A binder for this site on the bacterial YjdM C-terminal domain-containing protein faces mixed chemistry. Strands bearing hydrophobic side chains lie beside a lysine-rich loop that also carries a tryptophan, with acidic residues and arginines nearby. The antibody Fv must cover the nonpolar surface without stranding charges or backbone groups that would otherwise be solvated.

Target sequence: MEEMKVVDSNWNELVAGDSITVIQNLKPKWAKDIKKGTAVKNIRLVAGDPELIEGRVEGVVMYLKTCFVKKLTKK

Starting Fv: VH: EVKLVESGGGLVQPGGSLKLSCATSGFDMRRSRMYWVRQNSEKRLEWVAFITGSGDEKFYADIVKGRFTISRDNAKNTLYLQMSRLKSEDTAMYYCTRREIPVVEPESQEDDADDWGQGTLVTVSA VL: DIQMTQTTSSLSASLGDRVTISCRASQDVKKLVNWYQQKPDGTVKLLIFYASKLESGVPSRFSGSGSGTDYSLTISNLEQEDIATYFCQQYYDDSPTFGGGTKLEIL

Structure prediction before any mutation:
């Protein structure tokens, strides 16, 4: 049985529609650097890959490793 | 290593339909945005449609909305473009292209992440 | 849609020259601009991404610059193999439009 559970860097479950913050500086290839603390809203899950989420940052869609994100629970 | 091979082009009358295929290999199609781009006889490039790596979202140029449908079969590594109600303006070389969706890292990496097929010709003529 | 305008459709130059090809966006595209080369045989190759970053394997005589709405591709020390048509493309939104192209001819 392969149940795919997607969790953030603190082992909190992530589901599509969640918001997250980035927990360290990241350097995407084709876009502006992402500063620690940047919020990403309305994430999507990546089918077949529980270590990734899909997020849009300043107009650019990219994959974020779940070990670099923290779930936002309330604004 | 990366290969994109388009097929299914041909001659069709106005109002007709065609289905284009793009066979892919050498990369993970689930991690790529896949595109159809066309080039007309005046050599203008025009994006036609793209589909996200998940396949949940599809985007179309205004001039093809309602007539064309992009789809992908990740198990078969194949991208499709279903074209219907074809017009003479749709005559073009149709390219299958890919853009790798970047996995964001703490350090920047500069890799080749943009690949184009050789194209398949669609001619719409009475 | 965001319009990408290459006002120069054709450009002639000599071997060894420096040429600059311009591209203007109808709105700020935040440097999310590609430059493509299409050789006479029809093959298309990405040269520059993010306005100024050189794709792997592309000769260093190619460079890109710009921000906001104004972008350019520069080819230094022009060589015979650089005969091609050059297209800019924005990828700021979900309608990744191309410029009209600039054909480079060698005198």
């Amino acid at each position: 049985m392969e149940e795919m559970k997607v969790v953030d860097s603190n082992w909190n479950e992530l589901v599509a529609g969640d918001s997250i913050t980035v927990i360290q500086n990241l350097k995407p290839k084709w876009a502006k650097d992402i500063k620690k603390g940047t919020a990403v809203k309305n994430i999507r899950l990546v089918a077949g890959d529980p270590e990734l989420i899909e997020g849009r940052v300043e107009g650019v869609v990219m994959y974020l490793k779940t070990c670099f994100v923290k779930k936002l629970t309330k604004k | 290593e990366v290969k994109l091979v388009e097929s299914g082009g041909g001659l069709v009358q106005p109002g007709g339909s065609l289905k284009l295929s793009c066979a892919t290999s050498g990369f993970d199609m689930r991690r790529s945005r896949m595109y159809w781009v066309r080039q007309n006889s005046e050599k203008r490039l025009e994006w036609v449609a793209f589909i996200t790596g998940s396949g949940d979202e599809k985007f179309y140029a205004d001039i093809v909305k309602g007539r064309f449908t992009i789809s992908r079969d990740n198990a078969k590594n194949t991208l499709y473009l279903q074209m219907s109600r074809l017009k003479s303006e749709d005559t073009a070389m149709y390219y299958c292209t890919r853009r790798e969706i970047p996995v964001v890292e703490p350090e920047s990496q500069e890799d080749d992440a943009d690949d184009w097929g050789q194209g398949t010709l669609v001619t719409v003529s009475a | 849609d965001i319009q990408m305008t290459q006002t120069t459709s054709s450009l002639s130059a000599s071997l060894g020259d420096r040429v600059t090809i311009s591209c203007r966006a109808s709105q700020d595209v935040k440097k999310l601009v590609n430059w493509y080369q299409q050789k006479p045989d029809g093959t298309v190759k990405l040269l520059i991404f993010y306005a100024s970053k050189l794709e792997s394997g592309v000769p260093s005589r190619f460079s890109g610059s710009g921000s906001g709405t104004d972008y350019s591709l520069t080819i230094s020390n022009l060589e015979q193999e650089d005969i091609a048509t050059y297209f800019c493309q924005q990828y700021y939104d979900d309608s990744p439009t191309f410029g009209g192209g600039t054909k480079l001819e060698i005198l």

All structures and binding changes described here come from computation, and none has been measured at the bench. Antibody residues carry H: for the heavy chain or L: for the light chain, while target residues have no prefix. Numbering is sequential along each chain and follows no antibody scheme. Each variant is compared with the reference, the best design so far, which is initially the starting Fv.

## Variant 1: L:Y91W

L:Y91W, in CDR-L3, is predicted to weaken binding. The tyrosine hydrogen-bonds to the backbone of W30. Tryptophan is bulkier and has no hydroxyl, so it may be unable to reproduce that bond, although the variant's pose is too uncertain to tell. The reference stands.

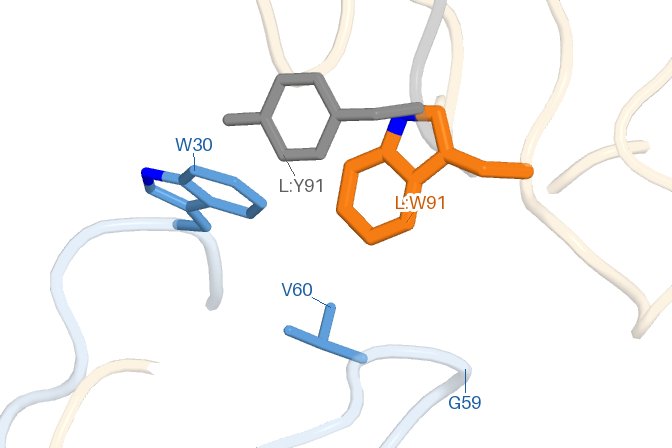
L:Y91W near target W30, G59 and V60, with the old side chain in gray, the new one in orange and target residues in blue. Here and below, any dashes link polar atoms that lie close in one sampled model; the text follows the consensus of the predictions, so the two can differ.

## Variant 2: H:V104M

With H:V104M in CDR-H3, the modelled interface deteriorates. The valine nestles among L26, P28, M62 and L64 while its backbone hydrogen-bonds to that of Y63. Methionine is also hydrophobic, but its extra length may be hard to accommodate so close to paired backbones. Its contacts cannot be assigned reliably, and the mutation is dropped.

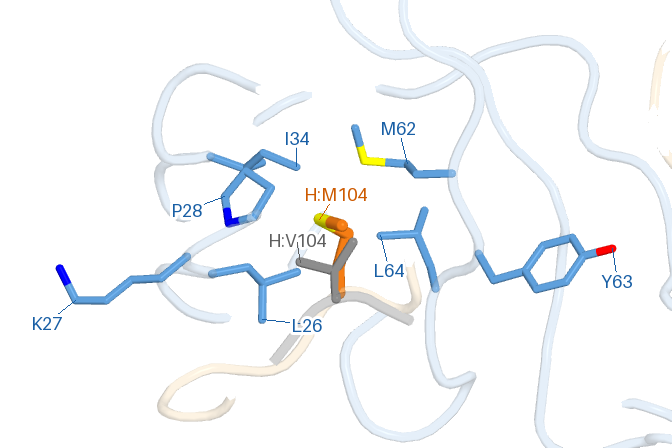
H:V104M among target L26, P28, M62, Y63 and L64.

## Variant 3: H:V104Y

H:V104Y gives a large predicted loss. Again, no dependable pose replaces the valine's hydrophobic contacts and backbone pairing. A rigid aromatic ring fares worse than flexible methionine, which suggests that room here is limited. The reference keeps valine.

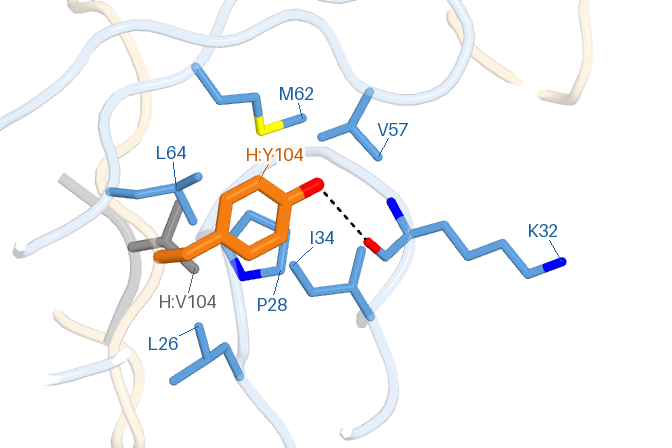
H:V104Y with target L26, P28, I34, M62 and L64.

## Variant 4: H:R31Y

Predicted binding is essentially unchanged by H:R31Y in CDR-H1. Arginine forms a salt bridge with D49 and leans against Y63. Tyrosine hydrogen-bonds to D49 instead, keeps Y63 and reaches L52, while H:D112 gains a hydrogen bond to W30. The new contacts may simply offset the lost charge pair, and arginine stays.

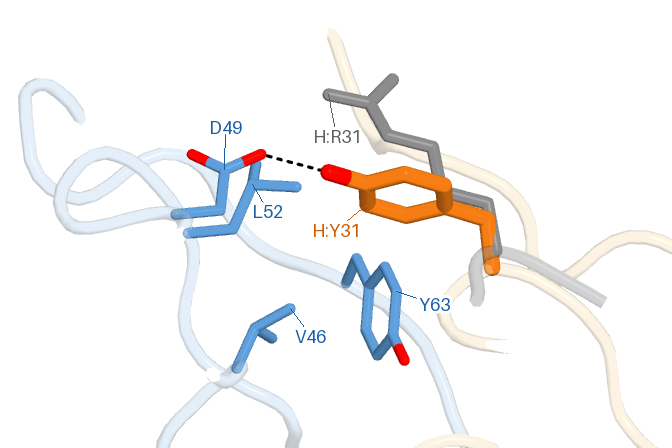
H:R31Y beside target V46, D49, L52 and Y63.

## Variant 5: H:S108I

H:S108I, in CDR-H3, is predicted to strengthen binding. Serine only grazes K27, whereas isoleucine rests against it. Lysine has a long hydrocarbon stem beneath its charge, which probably makes it a suitable partner for a nonpolar side chain. Elsewhere, L:Y50 gains contact with K32 and L:E55 forms a salt bridge with K29. This variant becomes the reference.

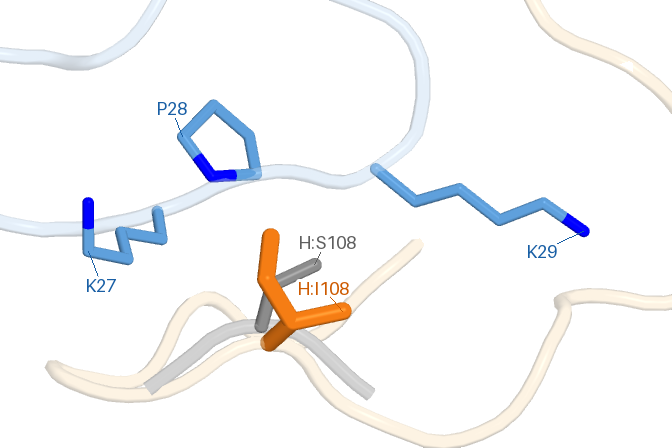
H:S108I beside target K27, P28 and K29.

## Variant 6: L:Y91N

The modelled interface deteriorates with L:Y91N. Asparagine makes only marginal contact with W30, and the tyrosine's hydrogen bond disappears. The salt bridge from H:D56 to R44 and the contact of L:Y50 with K32 also go. Since tryptophan loses here too, the position seems to need tyrosine's particular reach and hydroxyl. Tyrosine is retained.

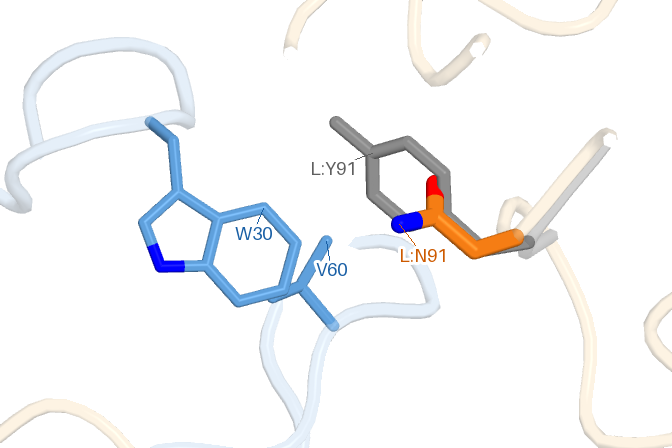
L:Y91N near target W30 and V60.

## Variant 7: H:D112P

A predicted loss follows H:D112P in CDR-H3. The aspartate residue makes a backbone hydrogen bond with K29 and lies against W30, but proline keeps only the W30 contact. H:I101 and H:V104 now touch W30, while H:R30 and H:R31 let go of Y63 and H:I101 leaves M62. Proline lacks an amide hydrogen and restricts the backbone, so it plausibly distorts the loop. It is not kept.

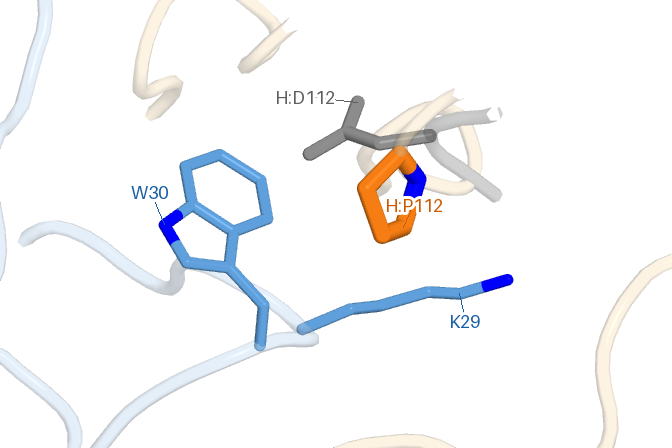
H:D112P next to target K29 and W30.

## Variant 8: H:R99S

H:R99S, at the base of CDR-H3, is predicted to weaken binding sharply. Arginine lies against W30, and its long stem and flat, charged tip are well suited to an indole ring. Serine is probably too short to take over, though the resulting pose is too doubtful to confirm this. The reference is unchanged.

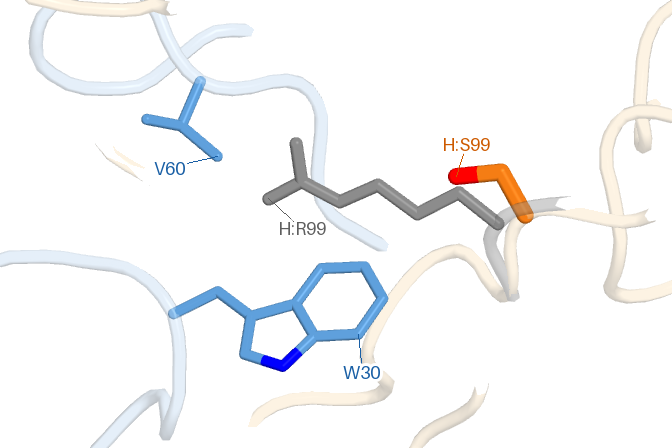
H:R99S with target W30 and V60.

## Variant 9: L:F49Y

The framework mutation L:F49Y brings a predicted gain. Both rings contact K29 and W30. Nearby, H:I108 shifts from K27 to K29, and H:R33 loses touch with V61. The hydroxyl may suit the polar surroundings of the lysine, but no new hydrogen bond appears, so the contacts do not clearly explain the gain. The new reference carries L:F49Y along with H:S108I.

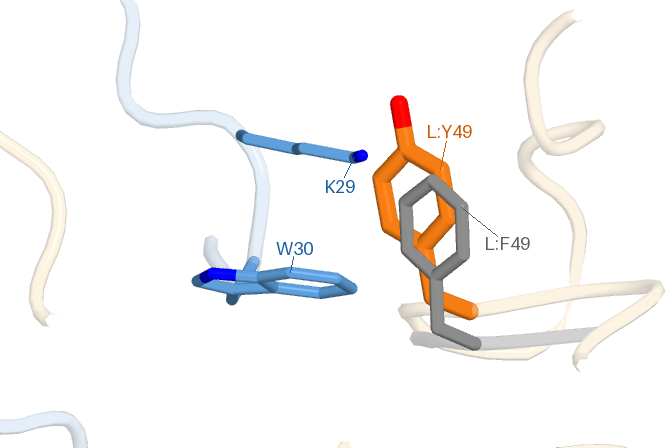
L:F49Y against target K29 and W30.

## Variant 10: L:Y50F

L:Y50F, in CDR-L2, leaves the modelled interface about level. Phenylalanine covers W30, A31 and K32 just as tyrosine does, although H:E105 loses its packing against K65 and H:D112 its packing against K29. The hydroxyl appears dispensable here. With no advantage to the change, tyrosine remains.

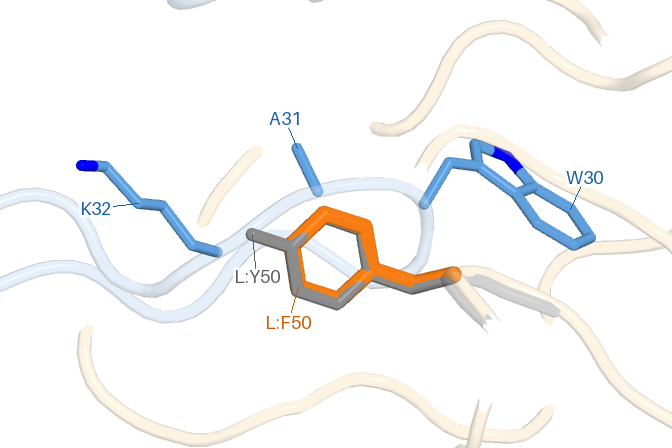
L:Y50F alongside target W30, A31 and K32.

## Variant 11: L:Y50K

With L:Y50K, the modelled interface deteriorates severely. Lysine gives up the ring's packing across W30, A31 and K32. It instead hydrogen-bonds to the backbones of P28 and A31, touches K29 and forms a salt bridge with D33. Contacts rearrange more widely too, with H:E57 pairing with R56 and L:L32 leaving V60. As phenylalanine is tolerated, the likely cause is the loss of the ring, for which the new polar bonds do not compensate. The mutation is discarded.

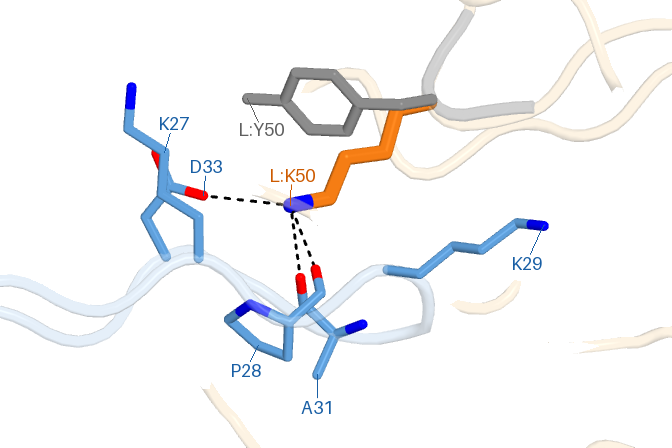
L:Y50K near target K27, P28, K29, A31 and D33, with the old binder laid onto the new pose.

## Variant 12: H:E57R

Reversing a CDR-H2 charge with H:E57R causes a large predicted loss. In the reference, glutamate forms a salt bridge with R44. Arginine still touches R44 but puts two positive charges side by side, probably turning attraction into repulsion. H:I101 also loses V61, and H:D112 its packing against K29. Glutamate stays.

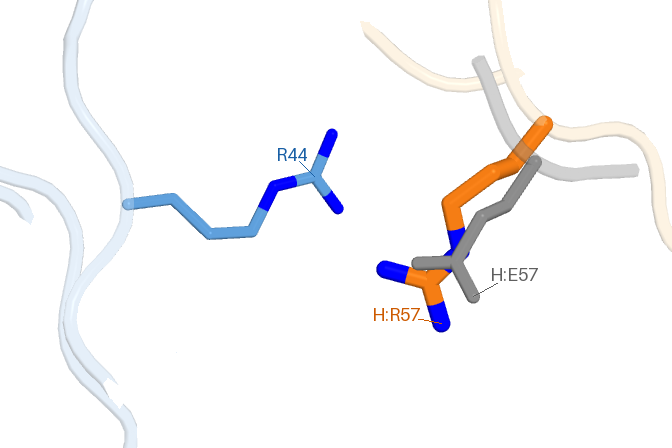
H:E57R facing target R44.

## Variant 13: L:Y49A

L:Y49A is predicted to weaken binding. Alanine still touches W30 but no longer reaches K29. H:D112 loses its hydrogen bond and packing with K29, and L:L46 loses W30, although H:D111 gains a salt bridge with K29. A ring at this position, whether phenylalanine or tyrosine, seems to help hold the two target residues together against the antibody. The reference keeps tyrosine.

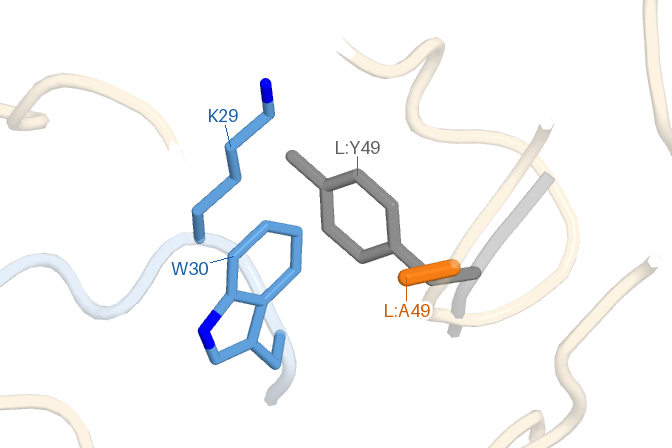
L:Y49A near target K29 and W30.

## Variant 14: H:V104A

The modelled interface improves with H:V104A. Alanine keeps L26, P28 and the backbone bond to Y63 but gives up M62 and L64. H:P102 gains K29, while H:I101 loses V61 and H:V103 loses L52. Lost packing does not itself explain a gain. Taken with the methionine and tyrosine results, however, it suggests a tight spot where a smaller side chain lets the loop settle more comfortably. This variant becomes the reference.

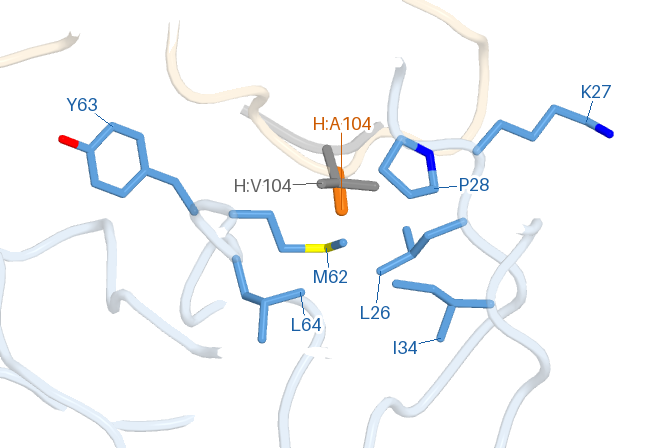
H:V104A among target L26, P28, M62, Y63 and L64.

## Variant 15: H:R30F

H:R30F, in CDR-H1, makes no appreciable difference to predicted binding. Both residues hydrogen-bond to Y63 through the backbone, which probably explains why the side chain matters little. H:S54 gains a hydrogen bond to the backbone of target L45 without an overall benefit, and arginine is retained.

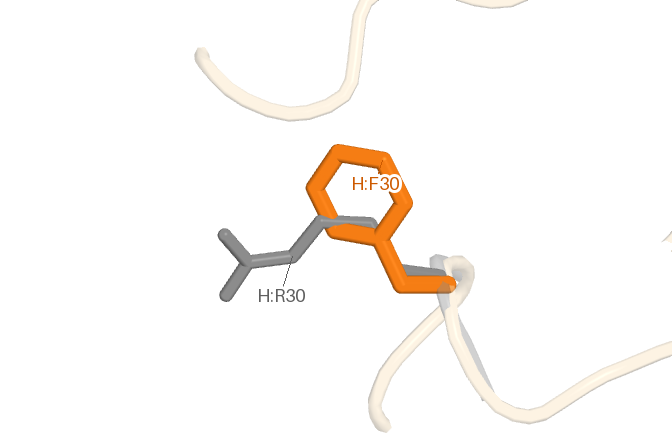
Close-up of H:R30F, with no target residue near enough to be drawn.

## The final design

The best design is variant 14, which combines H:S108I, L:F49Y and H:V104A. Its interface is modelled with confidence, and it is predicted to bind much more strongly than the starting Fv.

Final Fv: VH: EVKLVESGGGLVQPGGSLKLSCATSGFDMRRSRMYWVRQNSEKRLEWVAFITGSGDEKFYADIVKGRFTISRDNAKNTLYLQMSRLKSEDTAMYYCTRREIPVAEPEIQEDDADDWGQGTLVTVSA VL: DIQMTQTTSSLSASLGDRVTISCRASQDVKKLVNWYQQKPDGTVKLLIYYASKLESGVPSRFSGSGSGTDYSLTISNLEQEDIATYFCQQYYDDSPTFGGGTKLEIL

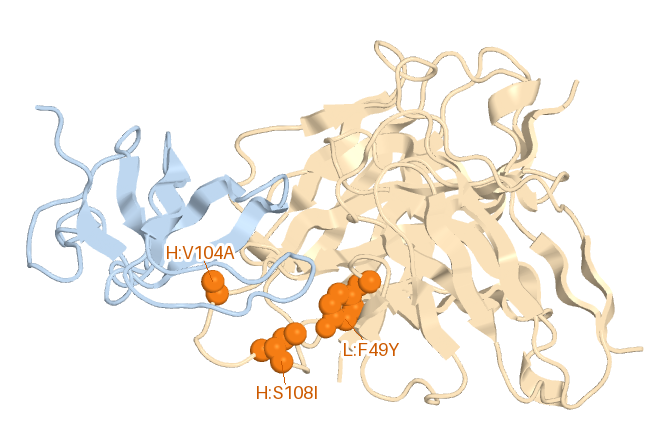
The whole final complex, with the target in pale blue, the binder in pale orange and side chains that differ from the start as orange spheres.

## What the target wants

The predictions favor a CDR-H3 that pairs its backbone with Y63 through H:P102 and H:A104, and with K27 through H:E105. Nonpolar H:I101, H:V103 and H:P106 cover the surrounding surface, including M62, Y63, L26 and F68. Position H:104 does best with a small side chain, despite its hydrophobic neighbors.

Around K29 and W30, the models prefer substantial side chains: arginine at H:99, isoleucine at H:108, tyrosine at L:49 and L:91, and either tyrosine or phenylalanine at L:50. Toward the edges, acidic H:E57 suits R44, and further salt bridges join H:E105 to K65, L:E55 to K29, L:K53 to D33 and L:D94 to R56. H:30 and H:31 each tolerate the aromatic replacement tried, without gain.

The predictions argue against bulk at H:104, proline at H:112, a positive charge facing R44, and shortening or swapping out the residues that enclose W30, even in exchange for extra polar bonds.